The target is thiol reductase thioredoxin from Comamonadaceae.

Target sequence: MSHSLTDPDLLALLSDTLNGAAAPAGAAGAVICLCAQWCGTCREFATGFQQAAQAHPGLVFRWVDVEDESAAVGDLDVETFPTLVIGAADGGVRFAGPVLPQAAQIPRLLKSLGL

Starting binder sequence: SLIEFFRNTLEEIVELHLKSGGEANPEFDEKGNEVARMARRKFSKADWHEFMRKHLHFMRRLYENPGATLEEARAMMEEFMEETREIIEKYANQ

Predicted starting complex, target first:
Amino acid sequence: MSHSLTDPDLLALLSDTLNGAAAPAGAAGAVICLCAQWCGTCREFATGFQQAAQAHPGLVFRWVDVEDESAAVGDLDVETFPTLVIGAADGGVRFAGPVLPQAAQIPRLLKSLGL
Amino acid sequence: SLIEFFRNTLEEIVELHLKSGGEANPEFDEKGNEVARMARRKFSKADWHEFMRKHLHFMRRLYENPGATLEEARAMMEEFMEETREIIEKYANQ
Repeated sequence: MSHSLTDPDLLALLSDTLNGAAAPAGAAGAVICLCAQWCGTCREFATGFQQAAQAHPGLVFRWVDVEDESAAVGDLDVETFPTLVIGAADGGVRFAGPVLPQAAQIPRLLKSLGL
Repeated sequence: SLIEFFRNTLEEIVELHLKSGGEANPEFDEKGNEVARMARRKFSKADWHEFMRKHLHFMRRLYENPGATLEEARAMMEEFMEETREIIEKYANQ
């Protein structure tokens, strides 16, 4: 269930993340996980997400609870958790879709996306 | 029917919650996702967003109440069903 990579809500989410206070100066891109508190597979994925963040200090990593941060998600149709959104600072959204809750998913996707 | 799908799937969610006692359970997560996917297939964008807000809240109520009795969990389910009844019925004849 991939989203259109030019979806305005995805682009806004990426832009807000790259411009956020937590973003490192000159961040090359962002990795955003969309989840819900009740989702156990999201909690299982969180350790791998944190590890990937530590391994990629040039990227901003953001964990979004779609209920608590509904304004950040806007009208984006997220029906499956966990969902990743990955984008580049100068290239827009490069991936948006559901992922298995495996630590290796993030490094593999970043490599294939040139990040 | 669409009404039967939602009721049956939500009853399974309640049963999975009670069985797991609030521990992580991939079946609980997947059943939550099944409700969301059916709603996305059937509802307009606006109705889907309203439904999903209430669905996410229902799932969170269960998660926040790991010691809920069957009766309490069913009451949460029935509240959600009543809150979304008009939306579900709008699409039930399709």

All structures and binding outcomes here are computed, not measured.

The first mutant changes the binder's alanine 36 to lysine and arginine 60 to histidine. Ala36, in helix 2, rests against target Glu79. Arg60, in helix 3, lies against target Gln37 and Glu67 and forms salt bridges with Asp65, Glu67 and Asp68. The pair is expected to weaken binding greatly and is dropped. No reliable bound structure emerges. Histidine, shorter and mostly uncharged, probably serves that acidic cluster poorly, though the lysine may share the blame.

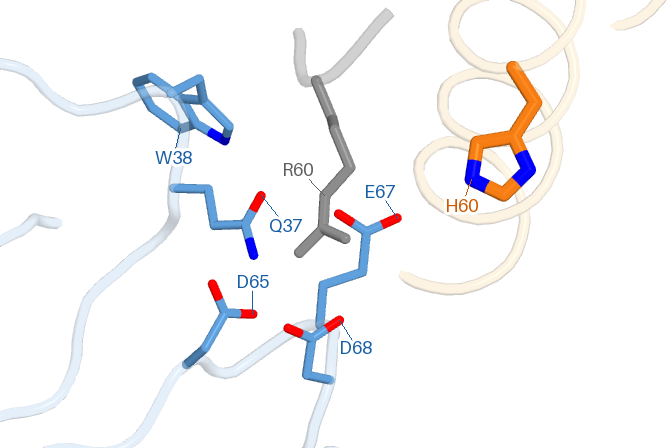
Arginine 60 to histidine, overlaid on the earlier pose near target Gln37, Asp65, Glu67 and Asp68, with the old side chain gray, the new one orange and target residues blue. The close-ups each come from a single predicted structure, whose polar contacts are dashed; the description keeps to bonds found in a majority of the models.

Next come asparagine 33 to isoleucine and arginine 60 to glutamine. Asn33 touches target Thr80 from helix 2, while Arg60 faces the acidic cluster. With these replacements, the modelled complex seems far more loosely bound, and neither stays. The binder's placement becomes uncertain. Glutamine can form hydrogen bonds but not salt bridges, so lost charge is again a suspect, although not an isolated one.

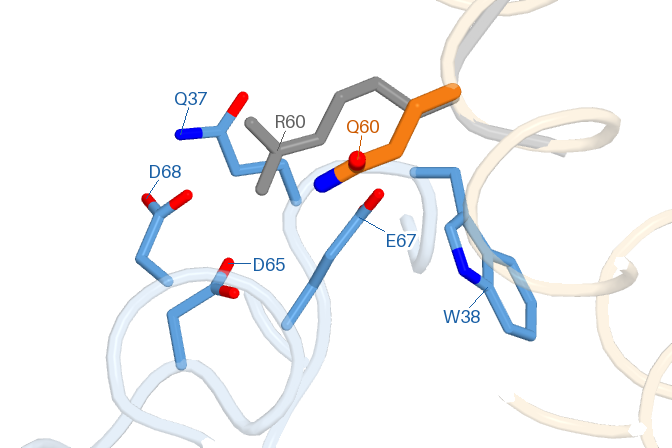
Arginine 60 to glutamine, overlaid on the earlier pose near target Gln37, Asp65, Glu67 and Asp68.

In helix 3, a mutant changes leucine 56 to phenylalanine and methionine 59 to valine. Both old residues press against target Trp38, and Leu56 also meets Phe81. The predicted affinity falls sharply, so the starting design stands. There is no dependable model of the contacts. Short, branched valine may fail to reach Trp38 and suits helices less well, or the rigid phenylalanine may fit badly.

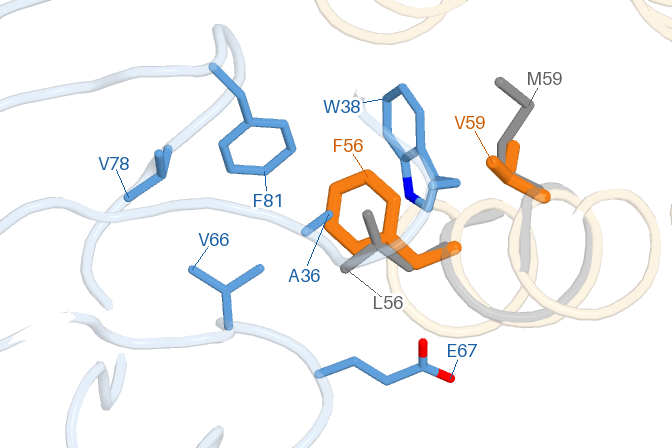
Leucine 56 to phenylalanine and methionine 59 to valine, overlaid on the earlier pose near target Trp38, Val66 and Phe81.

Another mutant combines glycine 32 to alanine, histidine 49 to lysine and leucine 56 to tryptophan. Gly32 only grazes target Trp38, His49 hydrogen-bonds to target Asp77 and the Asp75 backbone, and Leu56 meets target Trp38 and Phe81. Together they leave the binder's predicted hold tighter, giving a new best design so far. Ala32 now sits against Trp38, Lys49 forms a salt bridge with Asp75, and Trp56 reaches target Val66 while keeping both aromatic partners. Binder His57 gains contact with target Glu67, although Phe28 eases off Trp38 and binder Lys45 loses its bridge to Asp77. Fuller hydrophobic packing and the new charge pair may both contribute.

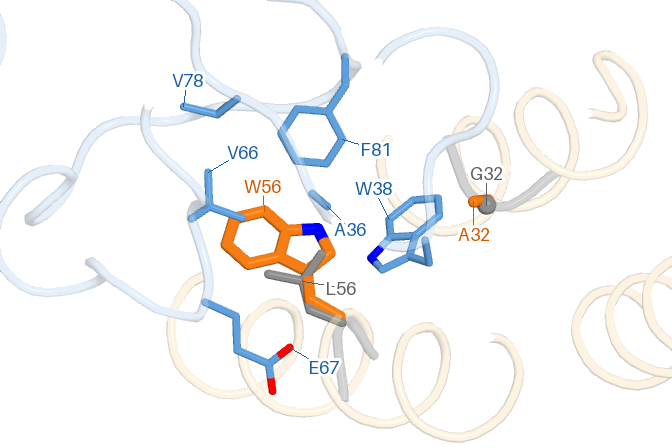
Leucine 56 to tryptophan and glycine 32 to alanine, near target Trp38, Val66, Val78 and Phe81.

On this new background, arginine 60 to valine alone replaces the partner of target Asp65, Glu67 and Asp68. Computed binding comes out far weaker than for the best design so far, so arginine stays. No convincing complex is found. A small nonpolar side chain cannot pair with carboxylates, and this single replacement suggests that losing Arg60 could by itself explain the first two mutants.

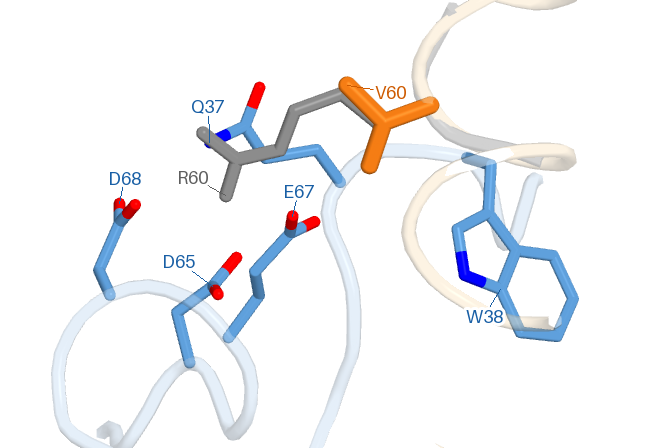
Arginine 60 to valine, near target Gln37, Asp65, Glu67 and Asp68.

Asparagine 25 to aspartate alters a binder loop residue with no lasting target contact. If it goes ahead, the best design so far is predicted to be matched, and it is not adopted. Aspartate also stays clear of the target, presumably why its charge matters little.

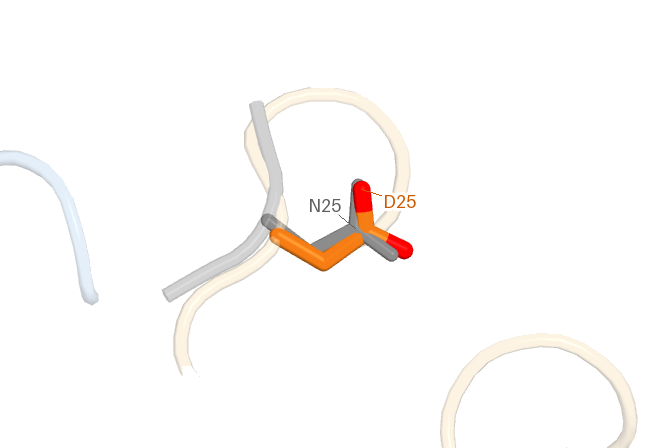
Asparagine 25 to aspartate, with no target residue near enough to draw.

The following mutant makes arginine 40 to glutamate, lysine 45 to alanine and arginine 60 to glutamate. Arg40 bridges to target Asp77 and touches Glu79, Lys45 hydrogen-bonds to the target's Asp75 backbone, and Arg60 pairs with the acidic cluster. The set is expected to weaken binding severely and is discarded. The binder finds no settled position. Repulsion is a likely reason, since positive charges give way to negative ones opposite an acidic surface.

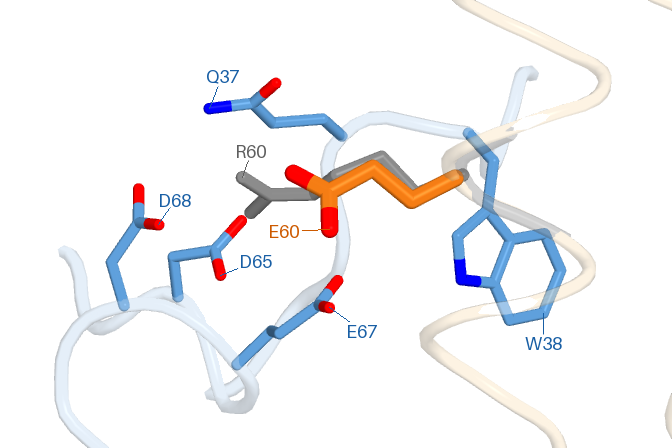
Arginine 60 to glutamate, overlaid on the earlier pose near target Asp65, Glu67 and Asp68.

Tryptophan 48 to glycine removes a helix 3 ring lying along target Leu76, Asp77 and Val78. The modelled complex seems just as tightly bound, and tryptophan is retained. Gly48 makes no lasting contact and binder Trp56 leaves target Trp38, while binder Asp29 settles against target Thr41 and Lys49 hydrogen-bonds to the target's Gly74 backbone. These shifts may compensate. A large interface residue is not necessarily an essential one.

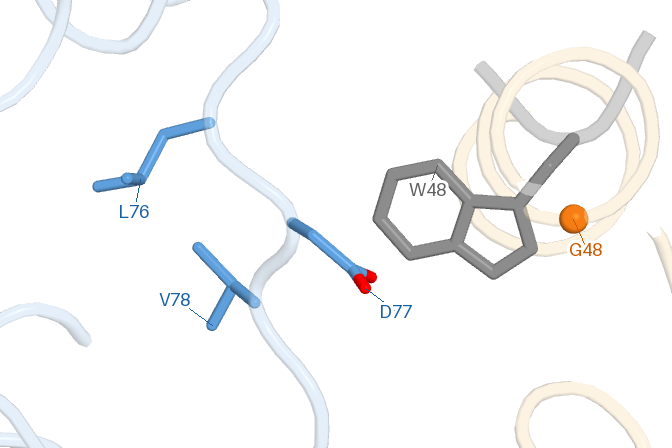
Tryptophan 48 to glycine, near target Leu76, Asp77 and Val78.

Further along helix 3, tyrosine 63 to tryptophan enlarges a ring touching target Gln37, Trp38 and Arg43. Predicted affinity stays about where it was, so tyrosine remains. Trp63 keeps Gln37 and Trp38 but misses Arg43, suggesting that this last contact is dispensable.

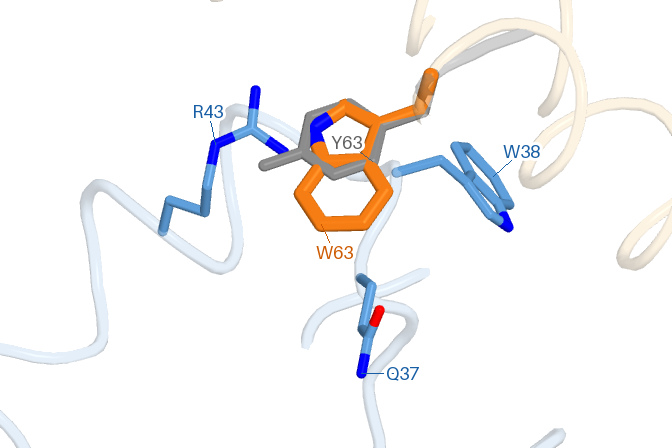
Tyrosine 63 to tryptophan, near target Gln37, Trp38 and Arg43.

Arginine 40 to lysine swaps the helix 2 residue that bridges to target Asp77 and touches Glu79. It leaves the computed hold much as it was and is not carried forward. Lys40 bridges to both acids, while binder His57 slips off target Glu67. Either long, positive side chain seems to serve here.

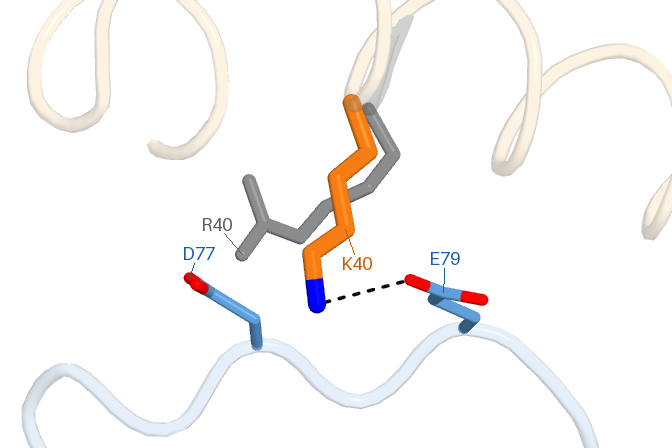
Arginine 40 to lysine, near target Asp77 and Glu79.

The next mutant pairs lysine 45 to arginine with glutamate 64 to leucine. Lys45 touches target Asp75 and hydrogen-bonds to its backbone, while Glu64 just brushes target Gln37. Predicted binding comes out stronger than for the best design so far, and both are kept. Arg45 retains the backbone bond and bridges to Asp75 and Asp77. Binder Lys49 adds a bridge to Asp77 and a bond to the target's Leu76 backbone. Leu64 still hardly meets Gln37. The richer polar network is a plausible cause, but removing a negative charge near an acidic target could also help.

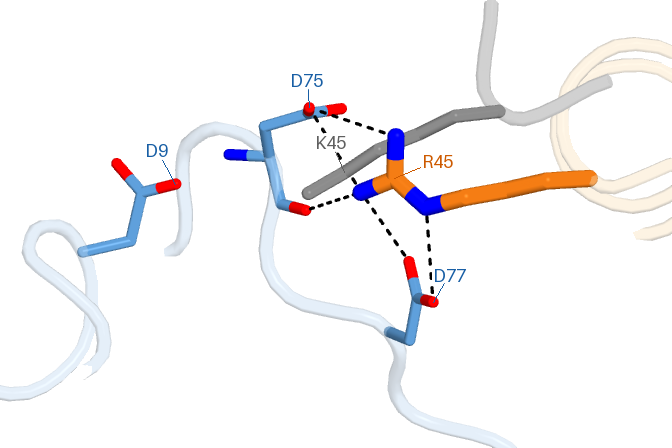
Lysine 45 to arginine, near target Asp9, Asp75 and Asp77.

Now come asparagine 33 to leucine, arginine 37 to tyrosine and arginine 45 to asparagine. Asn33 touches target Thr80, Arg37 skims target Glu79, and Arg45 engages target Asp75 and Asp77. If these go ahead, the best design so far is predicted to remain much the better binder, so they are dropped. Leu33 keeps Thr80, Tyr37 has no stable partner, and Asn45 scarcely reaches Asp77. Binder Asp29 also loses a hydrogen bond to target Thr41. Giving up two positive charges and the bonds at position 45 probably contributes.

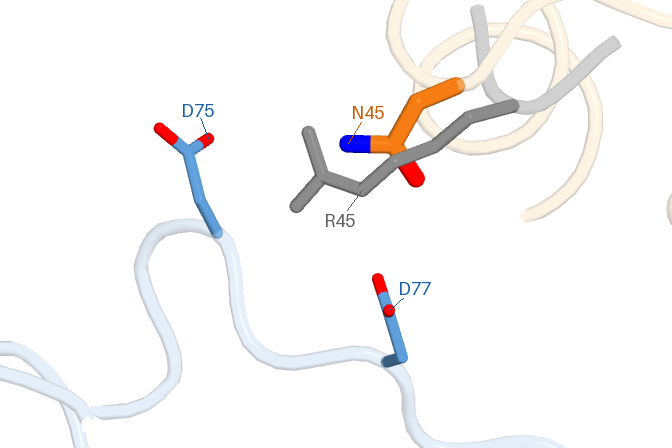
Arginine 45 to asparagine, near target Asp75 and Asp77.

Asparagine 33 to phenylalanine, on its own, changes the residue resting on target Thr80. It is expected to improve binding and joins the best design so far. Phe33 keeps Thr80 and adds target Trp38 and Phe81. Binder Asp29 now touches Trp38 and His57 regains target Glu67, although Trp56 gives up neighbors including target Val66. The ring probably covers the target's aromatic patch as a small polar amide cannot. Isoleucine and leucine came with other replacements, so whether an aromatic ring is required remains open.

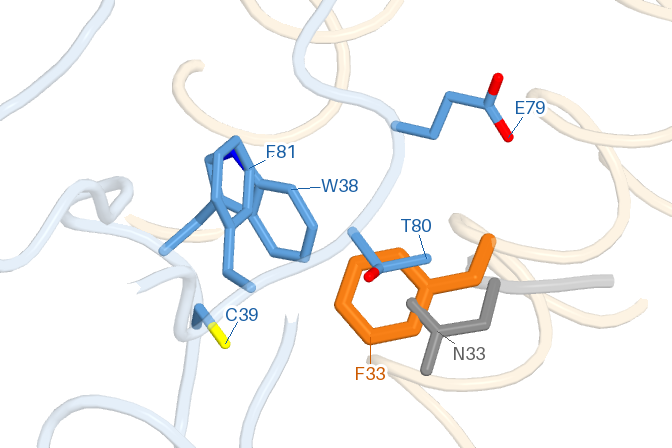
Asparagine 33 to phenylalanine, near target Trp38, Thr80 and Phe81.

Arginine 45 to histidine revisits the salt bridges to target Asp75 and Asp77. With it, the modelled complex seems about as tightly bound, and arginine stays. His45 lies against Asp75 and hydrogen-bonds to Asp77. Salt bridges from this position therefore appear optional, provided the side chain still engages these acids.

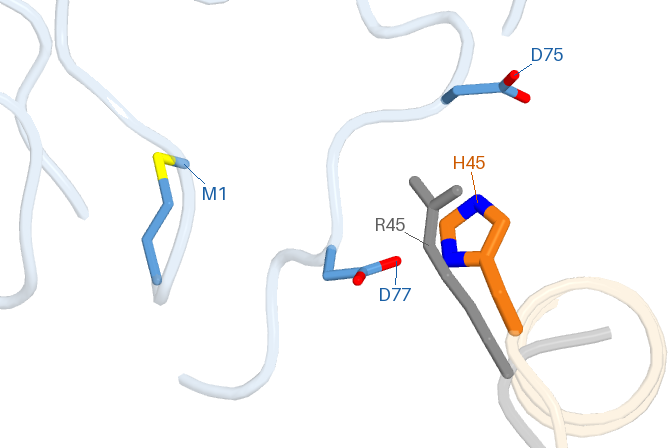
Arginine 45 to histidine, near target Met1, Asp75 and Asp77.

In helix 2, alanine 36 to proline accompanies arginine 40 to lysine. Ala36 now lies at the edge of contact with target Glu79, and Arg40 bridges to target Asp77. Predicted affinity falls steeply, and the pair is rejected. Pro36 touches Glu79 and Lys40 bridges to both acids, though binder Arg45 loses Asp77. These contacts hardly explain so large a drop. Since lysine alone was tolerated earlier, suspicion falls on proline, which lacks the backbone amide hydrogen a helix relies on.

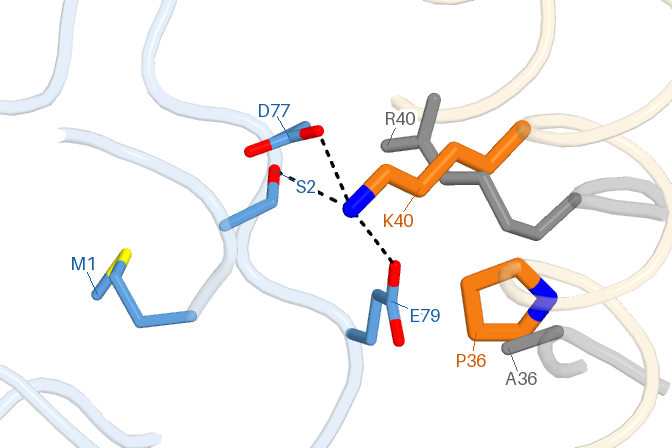
Arginine 40 to lysine and alanine 36 to proline, near target Asp77 and Glu79.

Another mutant brings glutamate 23 to phenylalanine, phenylalanine 28 to leucine and arginine 40 to glycine. Loop residue Glu23 has no regular target partner, Phe28 grazes target Trp38, and Arg40 pairs with target Asp77. They leave the predicted hold far looser and are set aside. No trustworthy bound arrangement results. Glycine removes a salt bridge and may destabilize helix 2, but the other replacements cannot be cleared.

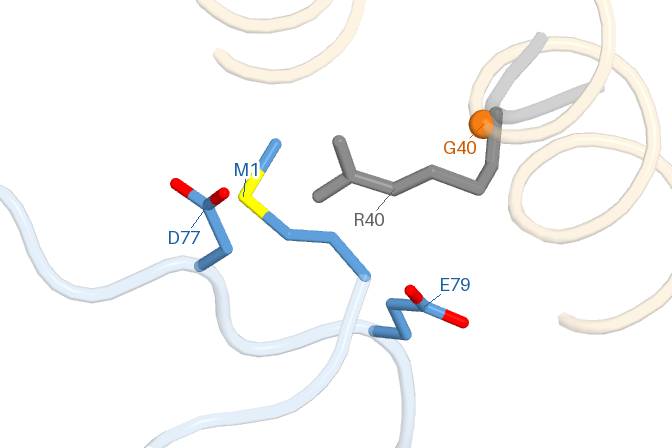
Arginine 40 to glycine, overlaid on the earlier pose near target Met1, Asp77 and Glu79.

Aspartate 29 to alanine is then combined with arginine 45 to tryptophan. Asp29 touches target Trp38 and Cys39 and hydrogen-bonds to the Gly40 and Thr41 backbone and the Thr41 side chain. Arg45 holds target Asp75 and Asp77. Computed binding comes out far weaker than for the best design so far, which stands. The new contacts cannot be placed with confidence. Asp29 appears to cap the start of a target helix, which alanine cannot do, and bulky tryptophan may suit the acidic loop poorly.

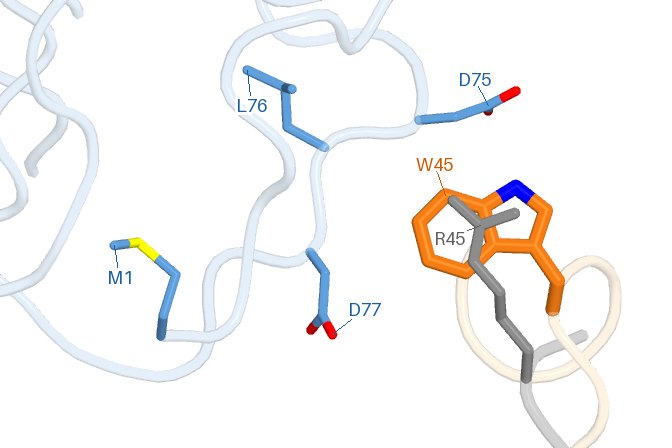
Arginine 45 to tryptophan, near target Asp75, Leu76 and Asp77.

A further mutant makes phenylalanine 33 to asparagine, tryptophan 48 to phenylalanine and tryptophan 56 to leucine. Phe33 and Trp56 share target Trp38 and Phe81, while Trp48 lies on target Asp77 and Glu79. If these go ahead, the best design so far is expected to be the better binder by a wide margin, so none is kept. Asn33 reaches only target Thr80, whereas Phe48 and Leu56 keep their partners with smaller side chains. Thinner coverage of the aromatic patch is the likely cost.

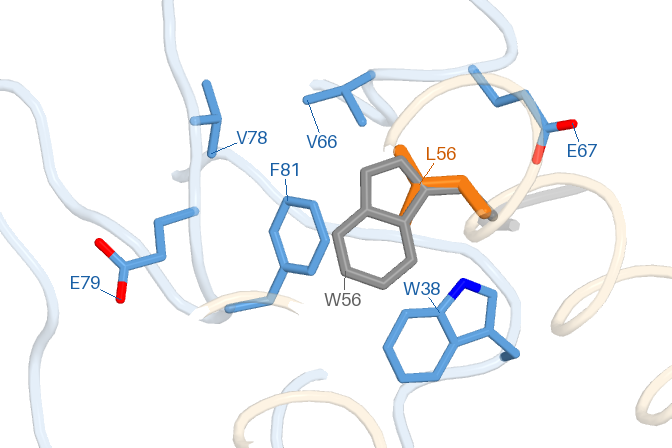
Tryptophan 56 to leucine, near target Trp38, Val66, Val78 and Phe81.

Tyrosine 63 to phenylalanine removes the hydroxyl from the ring touching target Gln37, Trp38 and Arg43. It is expected to leave binding essentially as is, and is not adopted. Phe63 keeps the same partners, so the hydroxyl seems to add little.

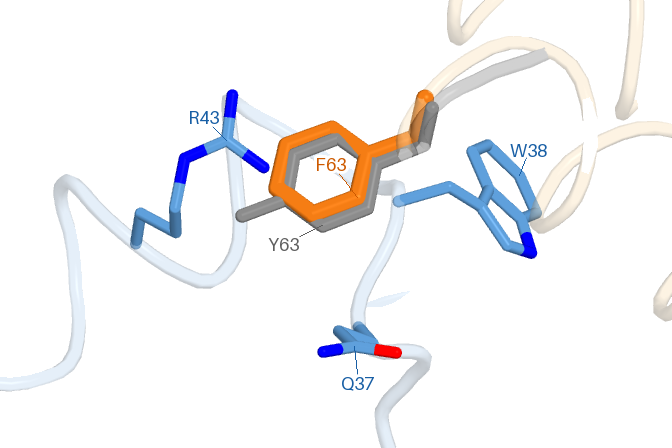
Tyrosine 63 to phenylalanine, near target Gln37, Trp38 and Arg43.

The best design overall carries glycine 32 to alanine, asparagine 33 to phenylalanine, lysine 45 to arginine, histidine 49 to lysine, leucine 56 to tryptophan and glutamate 64 to leucine. It is predicted to bind far better than the starting design, with a confidently modelled interface.

Final binder sequence: SLIEFFRNTLEEIVELHLKSGGEANPEFDEKAFEVARMARRKFSRADWKEFMRKHWHFMRRLYLNPGATLEEARAMMEEFMEETREIIEKYANQ

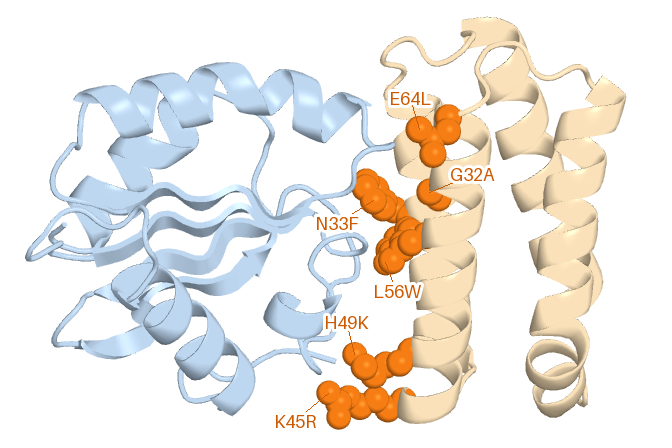
The whole final complex, with the target pale blue, the binder pale orange and side chains that differ from the start as orange spheres.

The predictions favor a binder that covers the target's Trp38 and Phe81 with hydrophobic side chains. Phenylalanine at binder position 33 has the clearest support, while Ala32, Trp56 and Met59 are supported only by combined replacements. At position 63, tyrosine, phenylalanine and tryptophan serve about equally.

Around that patch, the predictions favor positive or hydrogen-bonding partners for the target's acids. Binder Arg60, facing target Asp65, Glu67 and Asp68, stands out, since every mutant lacking it fares far worse. Opposite the target loop from Asp75 to Glu79, they favor arginine or lysine at 40, arginine or histidine at 45, and probably lysine at 49. Binder Asp29 looks worth keeping for its bonds to target Gly40 and Thr41, whereas binder positions 25 and 48 tolerate the single replacements tried. The predictions argue against stripping positive charge from positions 40 and 60, placing acids opposite acids, shrinking the side chains over the aromatic patch, and putting proline inside helix 2.